Biochemist: What are the two sequences?

The target, a HEPN domain-containing protein from a Candidatus Bathyarchaeota archaeon, is: MSVSVAMHEIEAIEGLLSPYVYYSYEAERVLAALRELKDALNKMDKHRIRQVMEGLSNIESMAAPYRGYDFVEEALEHSKRLLDELRKIVEV

The starting nanobody is: QVQLVETGGGLVQPGGSLRLSCTASGFVYDDHTSNWVRQAPGKGLEWLSGIRAGFNVRYYADSVKGRFTISRDNAKNTLYLQMNSLQPDDTAVYFCAKWTTPNDSLTGSIGQWIWGQGTQVTVSS

The two are predicted to dock like this:
Amino acid sequence: MSVSVAMHEIEAIEGLLSPYVYYSYEAERVLAALRELKDALNKMDKHRIRQVMEGLSNIESMAAPYRGYDFVEEALEHSKRLLDELRKIVEV
Amino acid sequence: QVQLVETGGGLVQPGGSLRLSCTASGFVYDDHTSNWVRQAPGKGLEWLSGIRAGFNVRYYADSVKGRFTISRDNAKNTLYLQMNSLQPDDTAVYFCAKWTTPNDSLTGSIGQWIWGQGTQVTVSS
Repeated sequence: MSVSVAMHEIEAIEGLLSPYVYYSYEAERVLAALRELKDALNKMDKHRIRQVMEGLSNIESMAAPYRGYDFVEEALEHSKRLLDELRKIVEV
Repeated sequence: QVQLVETGGGLVQPGGSLRLSCTASGFVYDDHTSNWVRQAPGKGLEWLSGIRAGFNVRYYADSVKGRFTISRDNAKNTLYLQMNSLQPDDTAVYFCAKWTTPNDSLTGSIGQWIWGQGTQVTVSS
């Protein structure tokens, strides 16, 4: 089921960004959105899932000055896979 | 609306020093990270350093660690970059930048980067 795949991608992003939460407001905001997303997925609250998807679609713009750093590129790749899985979940 | 203006660039010999300033005006929120970013001729953006004003935590790219120091004067809404031991590879346009959102909503938030116009630093013998 796509929910378990989505949870895997969320956890990967959390692992990459959590060391930077005290340095970066951007990382703090992404981590907060991922916590909301996990709660929404546990409840299958598709309205909230769509709201978080809209915020996450801006993650590439948010990352722009940091592009080229390995952990940033990895987090972006996980975020793309996450958005793909979330689209499957909300369209069902 | 936040506006950022960089000053302090110029021509300097290798081994020299410069201090860049970035003055913010408009609606300024101190919890946001303030950053220095540079763009060398024909290259992409390179993030250099950031400071989160509320925590006074400083972070540096490896390429500038030990040579550059970021600081902030909150009373003047001014971000500084002290650059020491400058080399020709440091030649670039230097920008200050902040990520801002119109509110602190956790979901559906739309944010944007606010950039200064940049200041040129040229390191040449």

Where do they meet?

Structural biologist: On a mostly helical surface. The binder's CDR1 and CDR2 loops meet target Tyr23, Tyr25 and Glu28, while CDR3 reaches target Glu26, Arg29, Glu36 and Met62. CDR3 and framework tryptophans cover target Pro65 and Tyr66. Numbering is sequential along each chain, with no antibody scheme. All structures and binding effects here are computed, and would need experiments to confirm them.

Biochemist: With the start as our working design, what does p.Ser105Leu + p.Leu106Glu do?

Structural biologist: The mutant is about as likely to bind, by the model, and is not kept. In CDR3, position 105 loses its backbone hydrogen bond to target Arg29, while 106 trades several glancing contacts for one with target Gln51. Neither seems to contribute much here.

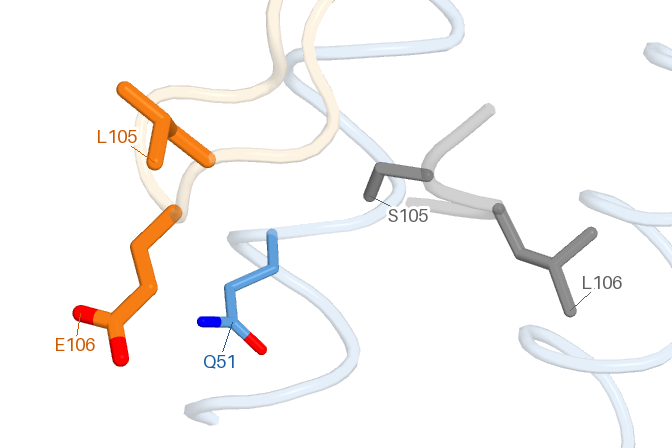
Changes p.Ser105Leu + p.Leu106Glu near target Gln51, with old side chains gray, new ones orange and target residues blue. Dashes in these pictures mark polar contacts in a single prediction; some don't hold up in repeat predictions, and the text doesn't count them.

Biochemist: And p.His32Tyr + p.Thr33Tyr, in CDR1?

Structural biologist: Binding is less likely, by the model. Binder His32 rests against target Tyr25, and Thr33 hydrogen-bonds to that residue's backbone. The mutant cannot be placed reliably, perhaps because two tyrosines crowd this close approach.

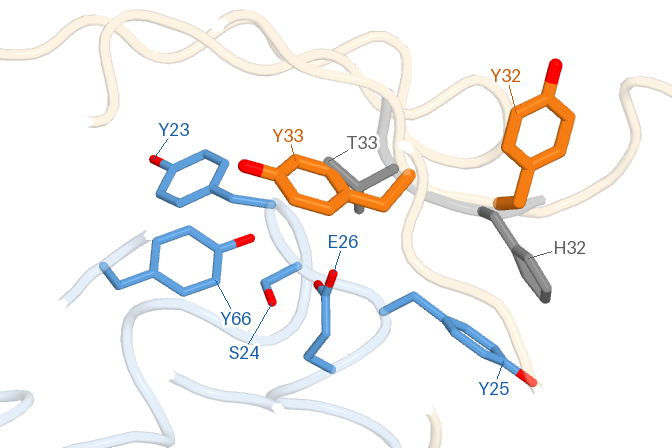
Changes p.His32Tyr + p.Thr33Tyr, overlaid near target Tyr25 and Glu26.

Biochemist: What about p.Thr107Lys in CDR3?

Structural biologist: The model makes it less likely to bind. The threonine lies against target Glu36, so lysine might seem to offer a salt bridge, but no dependable arrangement emerges. The contacts do not explain why.

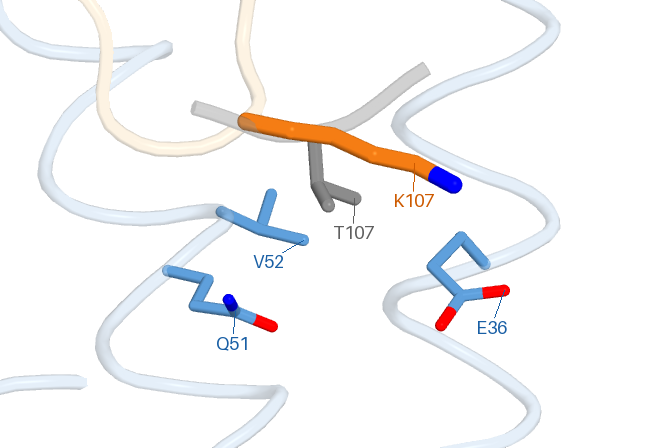
Change p.Thr107Lys with target Glu36, Gln51 and Val52.

Biochemist: In CDR2, how does p.Arg52Ser + p.Val57Ala + p.Tyr59His fare?

Structural biologist: It is less likely to bind, by the model, and its placement is uncertain. Binder Arg52 forms a salt bridge with target Glu28, lies against Tyr25 and hydrogen-bonds to the Val21 backbone. Binder Val57 and Tyr59 cover target Tyr23. Shrinking all three probably sacrifices both charge pairing and packing.

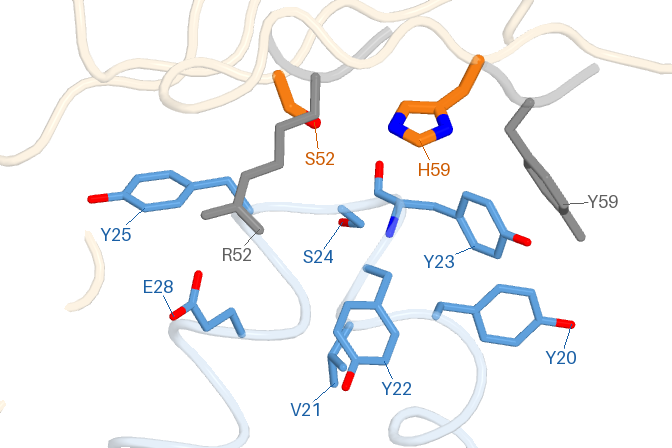
Changes p.Arg52Ser + p.Tyr59His with target Val21, Tyr23, Tyr25 and Glu28.

Biochemist: What happens with p.Trp113Asp?

Structural biologist: By the model, binding becomes less likely. This CDR3 tryptophan contacts target Glu26, Met62, Pro65 and Tyr66, and hydrogen-bonds to the backbone of Ser61 and Met62. The mutant has no trustworthy pose. Aspartate presumably leaves that space unfilled and brings negative charge near Glu26.

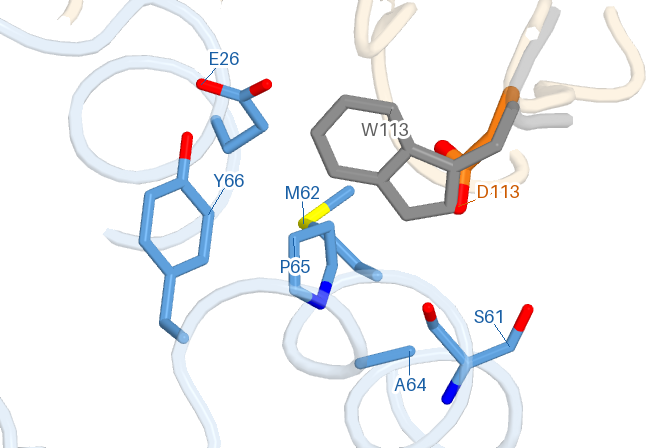
Change p.Trp113Asp, overlaid among target Glu26, Met62, Pro65 and Tyr66.

Biochemist: And p.Asp31Arg + p.Gly54Lys + p.Val57Leu?

Structural biologist: This mutant is more likely to bind, by the model, and becomes the working design. Binder Leu57 reaches target Tyr22 as well as Tyr23, and binder Trp99 gains contact with target Tyr25. Position 31 still only grazes Tyr25, and 54 has no lasting contact. Extra packing may help, as may positive charge near a site bearing glutamates, but their effects cannot be separated.

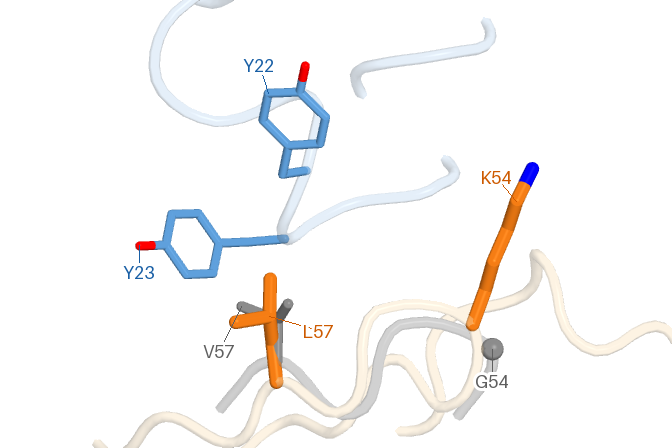
Changes p.Gly54Lys + p.Val57Leu with target Tyr22 and Tyr23.

Biochemist: What comes of p.Trp99Tyr + p.Thr107Lys?

Structural biologist: The model finds it far more likely to bind, and both changes are kept. In CDR3, Tyr99 retains target Glu26 and Met62 but leaves Tyr25, which gains a hydrogen bond with binder Thr101. Position 107 now touches target Gln51, whether threonine or lysine. The smaller ring may let the loop settle differently. Since Lys107 alone is unfavorable in the starting design, its effect may depend on its surroundings.

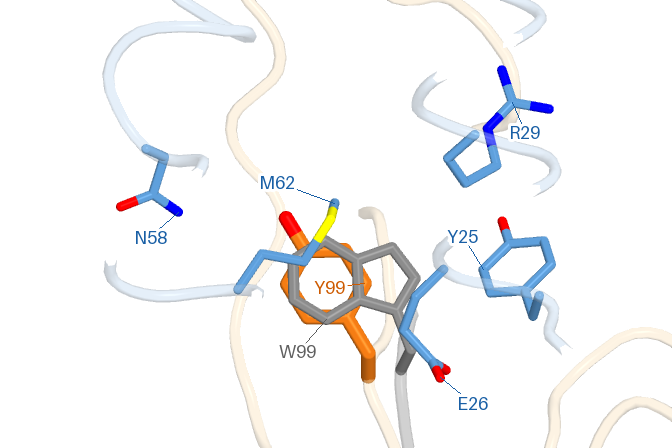
Change p.Trp99Tyr with target Tyr25, Glu26, Asn58 and Met62.

Biochemist: How about p.Asn35Ser + p.Ser109Asn?

Structural biologist: Binding is far less likely, by the model. In CDR1, position 35 loses faint contacts with target Glu26 and Tyr66, while CDR3's Asn109 brushes target Arg29 and Asn58 as well as Gly55. Some contacts appear elsewhere, but binder Thr33, Trp47 and Trp113 lose hydrogen bonds to target Tyr23, Tyr69 and Ser61, respectively. That suggests a shift across the interface.

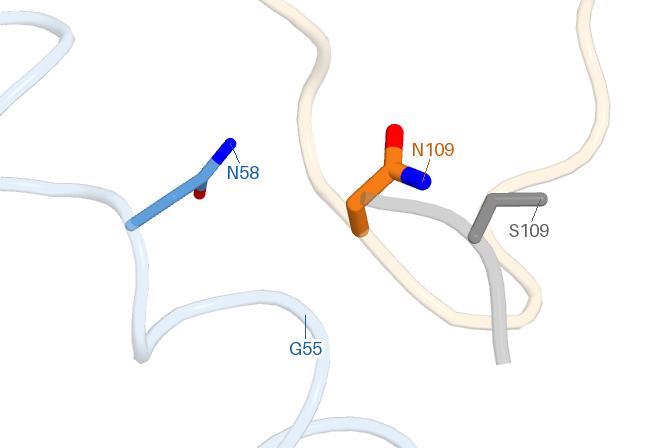
Change p.Ser109Asn beside target Gly55 and Asn58.

Biochemist: And p.Arg31Met + p.Thr33Phe + p.Leu57Phe?

Structural biologist: That mutant is far less likely to bind, by the model, and lacks a reliable pose. In the working design, Arg31 rests on target Tyr25, Leu57 on target Tyr22 and Tyr23, and Thr33 bonds to the target backbone at Tyr23 and Tyr25. Phenylalanine lacks threonine's hydroxyl and needs more room. Both mutants with a ring at 33 suffer, though neither isolates it.

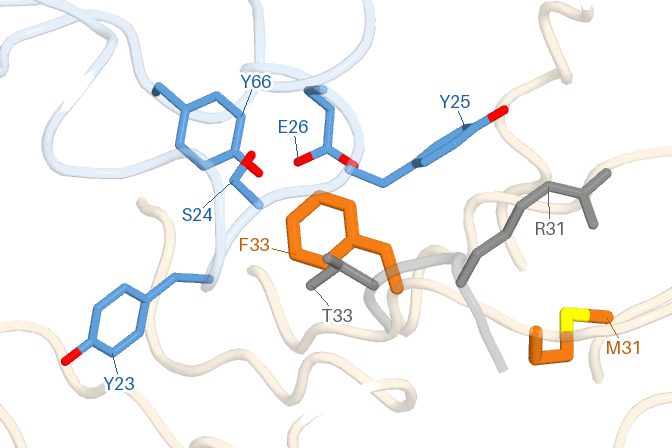
Changes p.Arg31Met + p.Thr33Phe, overlaid near target Tyr23 and Tyr25.

Biochemist: What does p.Phe55Gly do?

Structural biologist: It makes binding far less likely, by the model. This CDR2 ring lies against target Tyr22. Glycine loses that contact, and binder Thr33 loses its bond to the target's Tyr23 backbone. The ring probably both buries surface and steadies the neighboring loops.

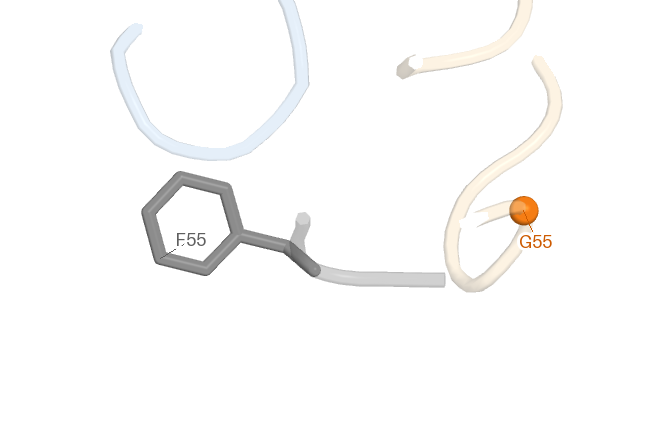
Change p.Phe55Gly, with no target residue near enough to draw.

Biochemist: And p.Ser109Phe?

Structural biologist: By the model, it is more likely to bind, so Phe109 joins the working design. Where serine only skims target Gly55, phenylalanine nestles among Val30, Ala33, Val52, Gly55 and Leu56. The small alanine and glycine apparently leave a hydrophobic hollow that suits a ring. Binder Trp47 also gains packing with target Tyr69, and binder Leu106 with target Glu36.

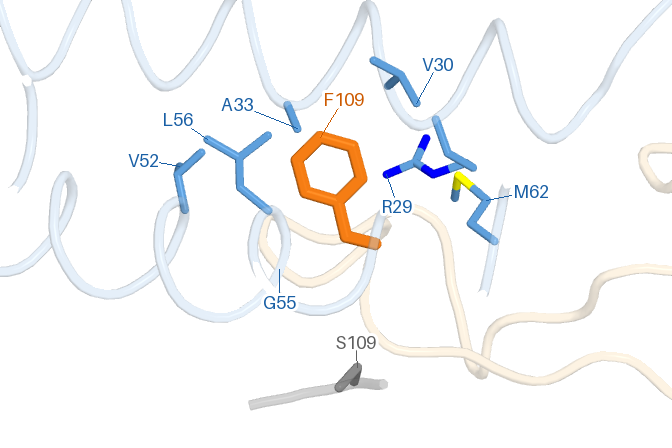
Change p.Ser109Phe among target Val30, Ala33, Val52, Gly55 and Leu56.

Biochemist: What about p.Leu57Val + p.Tyr59Phe?

Structural biologist: The pair is more likely to bind, by the model, and carries forward. Both residues still touch target Tyr23, although 57 gives up target Tyr22 and 59 gives up target Ser24. Shedding a hydroxyl may make the ring easier to bury, but the contacts alone do not explain the gain.

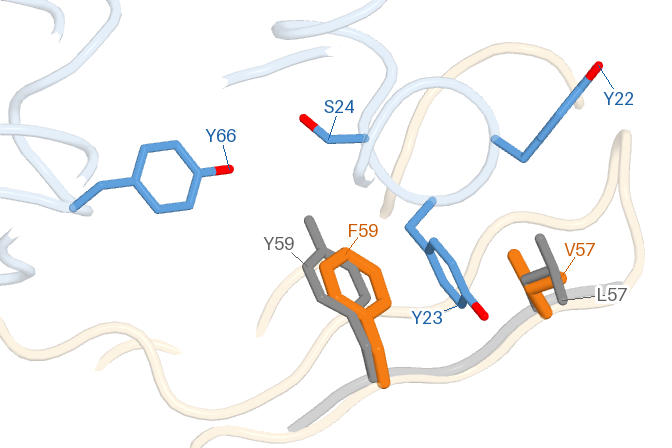
Changes p.Leu57Val + p.Tyr59Phe with target Tyr22, Tyr23 and Ser24.

Biochemist: How does p.Arg52Asn + p.Tyr99Arg compare?

Structural biologist: The model rates it far less likely to bind and cannot place it convincingly. Asparagine cannot reproduce Arg52's salt bridge to target Glu28. Binder Tyr99, which by now hydrogen-bonds to target Asn58 besides touching Glu26 and Met62, gives way to a flexible, charged chain. Either loss could be responsible.

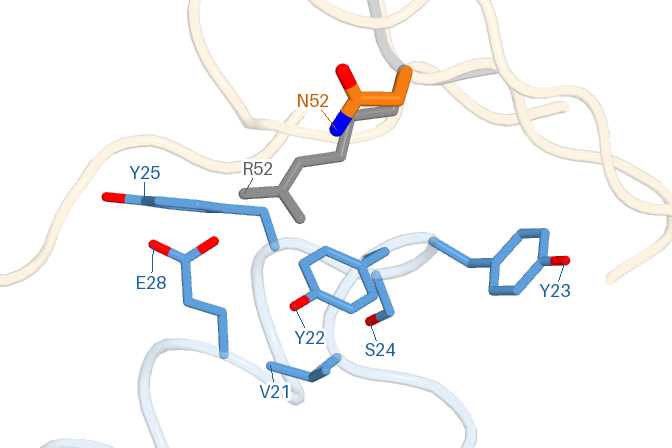
Change p.Arg52Asn, overlaid near target Val21, Tyr22, Tyr25 and Glu28.

Biochemist: And p.Leu106Glu + p.Gly108Leu?

Structural biologist: Far less likely to bind, by the model. Leu108 gains packing against target Ala33, Val52 and Gly55, where glycine only grazes Arg29 and Met62. But position 106 leaves target Glu36 and, despite a backbone bond to Arg29, sits near the like-charged Glu28. Binder Leu45 and Trp47 also lose contacts with target Pro65. Repulsion, or competition for binder Phe109's hollow, may outweigh the added packing.

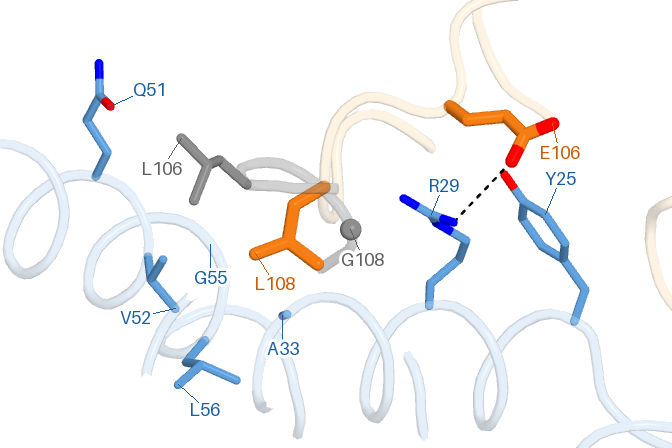
Changes p.Leu106Glu + p.Gly108Leu with target Arg29, Ala33, Val52 and Gly55.

Biochemist: What of p.Arg52Asn + p.Tyr99Arg + p.Ser105Arg?

Structural biologist: Binding is far less likely than for the working design, by the model, with no credible pose. Binder Ser105 has only a light contact with target Arg29. Arginine there could put two positive charges together, and it does not rescue the other two changes.

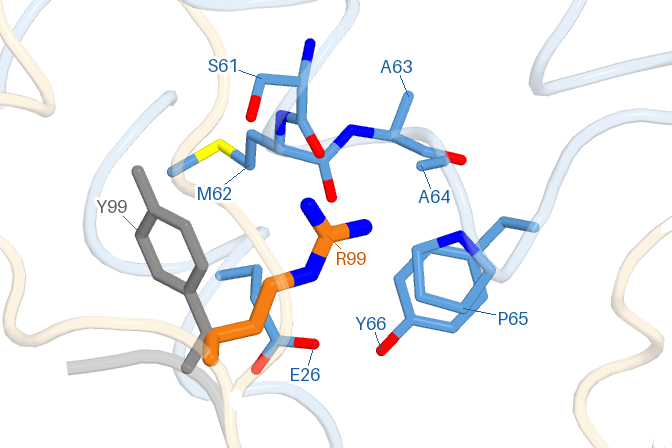
Change p.Tyr99Arg, overlaid near target Glu26, Met62 and Tyr66.

Biochemist: And p.His32Phe + p.Asp104Ile + p.Trp113Asp?

Structural biologist: By the model, this mutant is far less likely to bind, and its position is unresolved. Binder His32 normally touches target Tyr25, and binder Asp104 bonds through its backbone to target Arg29. Losing Trp113's broad contacts is a plausible cause, since that change is unfavorable alone, but the others may contribute.

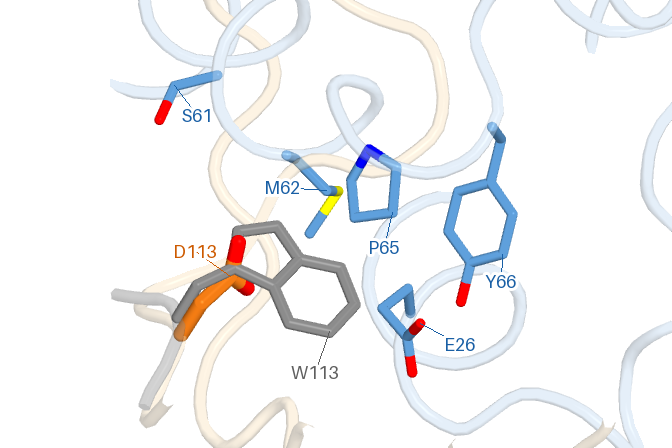
Change p.Trp113Asp, overlaid beside target Glu26, Ser61, Met62 and Pro65.

Biochemist: What happens with p.Tyr99Met?

Structural biologist: It is far less likely to bind, by the model. Methionine still touches target Glu26 and Met62 but loses the hydrogen bond to Asn58. Binder Arg31, Thr33 and Leu45 also lose contacts. Hydrophobic bulk seems insufficient without tyrosine's rigid shape and hydroxyl.

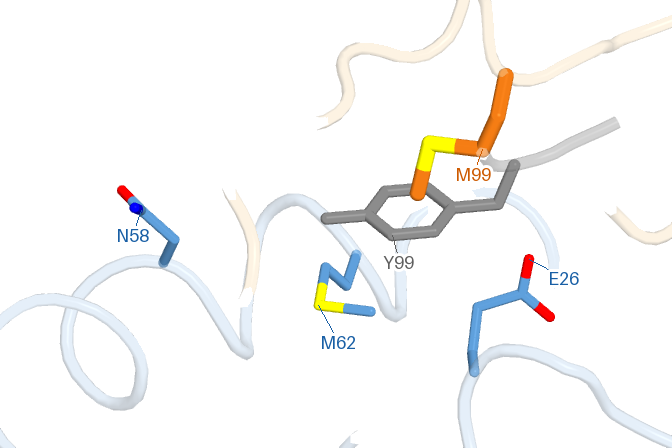
Change p.Tyr99Met with target Glu26, Asn58 and Met62.

Biochemist: And p.Phe109Arg?

Structural biologist: The model judges binding far less likely and finds no reliable placement. Phenylalanine sits among target Val30, Ala33, Gly55 and Leu56, with its backbone bonded to Asn58. Arginine would presumably have to bury a charge in that nonpolar hollow.

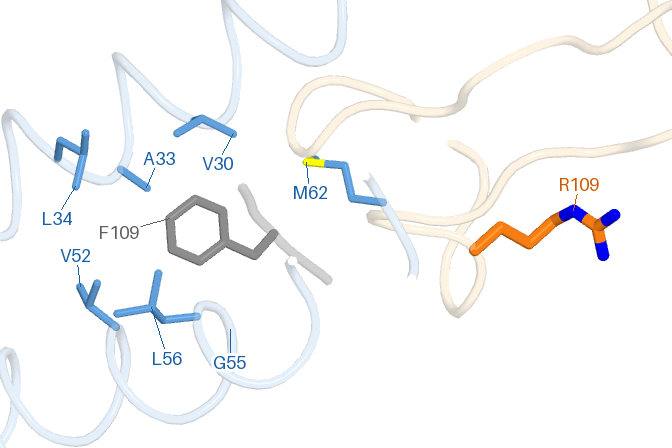
Change p.Phe109Arg, overlaid among target Val30, Ala33, Gly55 and Leu56.

Biochemist: Which design is best overall?

Structural biologist: The one carrying p.Asp31Arg + p.Gly54Lys + p.Tyr59Phe + p.Trp99Tyr + p.Thr107Lys + p.Ser109Phe, with valine back at 57. By the model, it is far more likely to bind than the start, and its interface is predicted with confidence.

Its sequence is: QVQLVETGGGLVQPGGSLRLSCTASGFVYDRHTSNWVRQAPGKGLEWLSGIRAKFNVRFYADSVKGRFTISRDNAKNTLYLQMNSLQPDDTAVYFCAKYTTPNDSLKGFIGQWIWGQGTQVTVSS

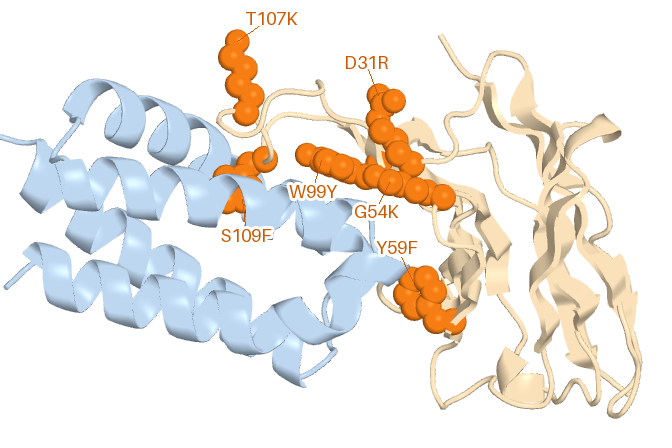
The whole final complex, with the target pale blue, the binder pale orange and side chains differing from the start as orange spheres.

Biochemist: So what does this target want from a binder?

Structural biologist: The predictions favor three aromatics in CDR3: Tyr99 against target Glu26 and Met62 with a hydrogen bond to Asn58, Phe109 in the hollow by target Ala33 and Gly55, and Trp113 beside target Pro65 and Tyr66. In CDR2, they favor Phe55 on target Tyr22 and, judging from combined changes, nonpolar Val57 and Phe59 on target Tyr23, with Arg52 paired to target Glu28. Small, polar Thr33 appears to suit the target's nearby backbone.

They disfavor charge at binder positions 109 and 113, and losing the ring at 55 or 99. Less certainly, they argue against rings at 33, shortening 52, and combining an acid at 106 with bulk at 108.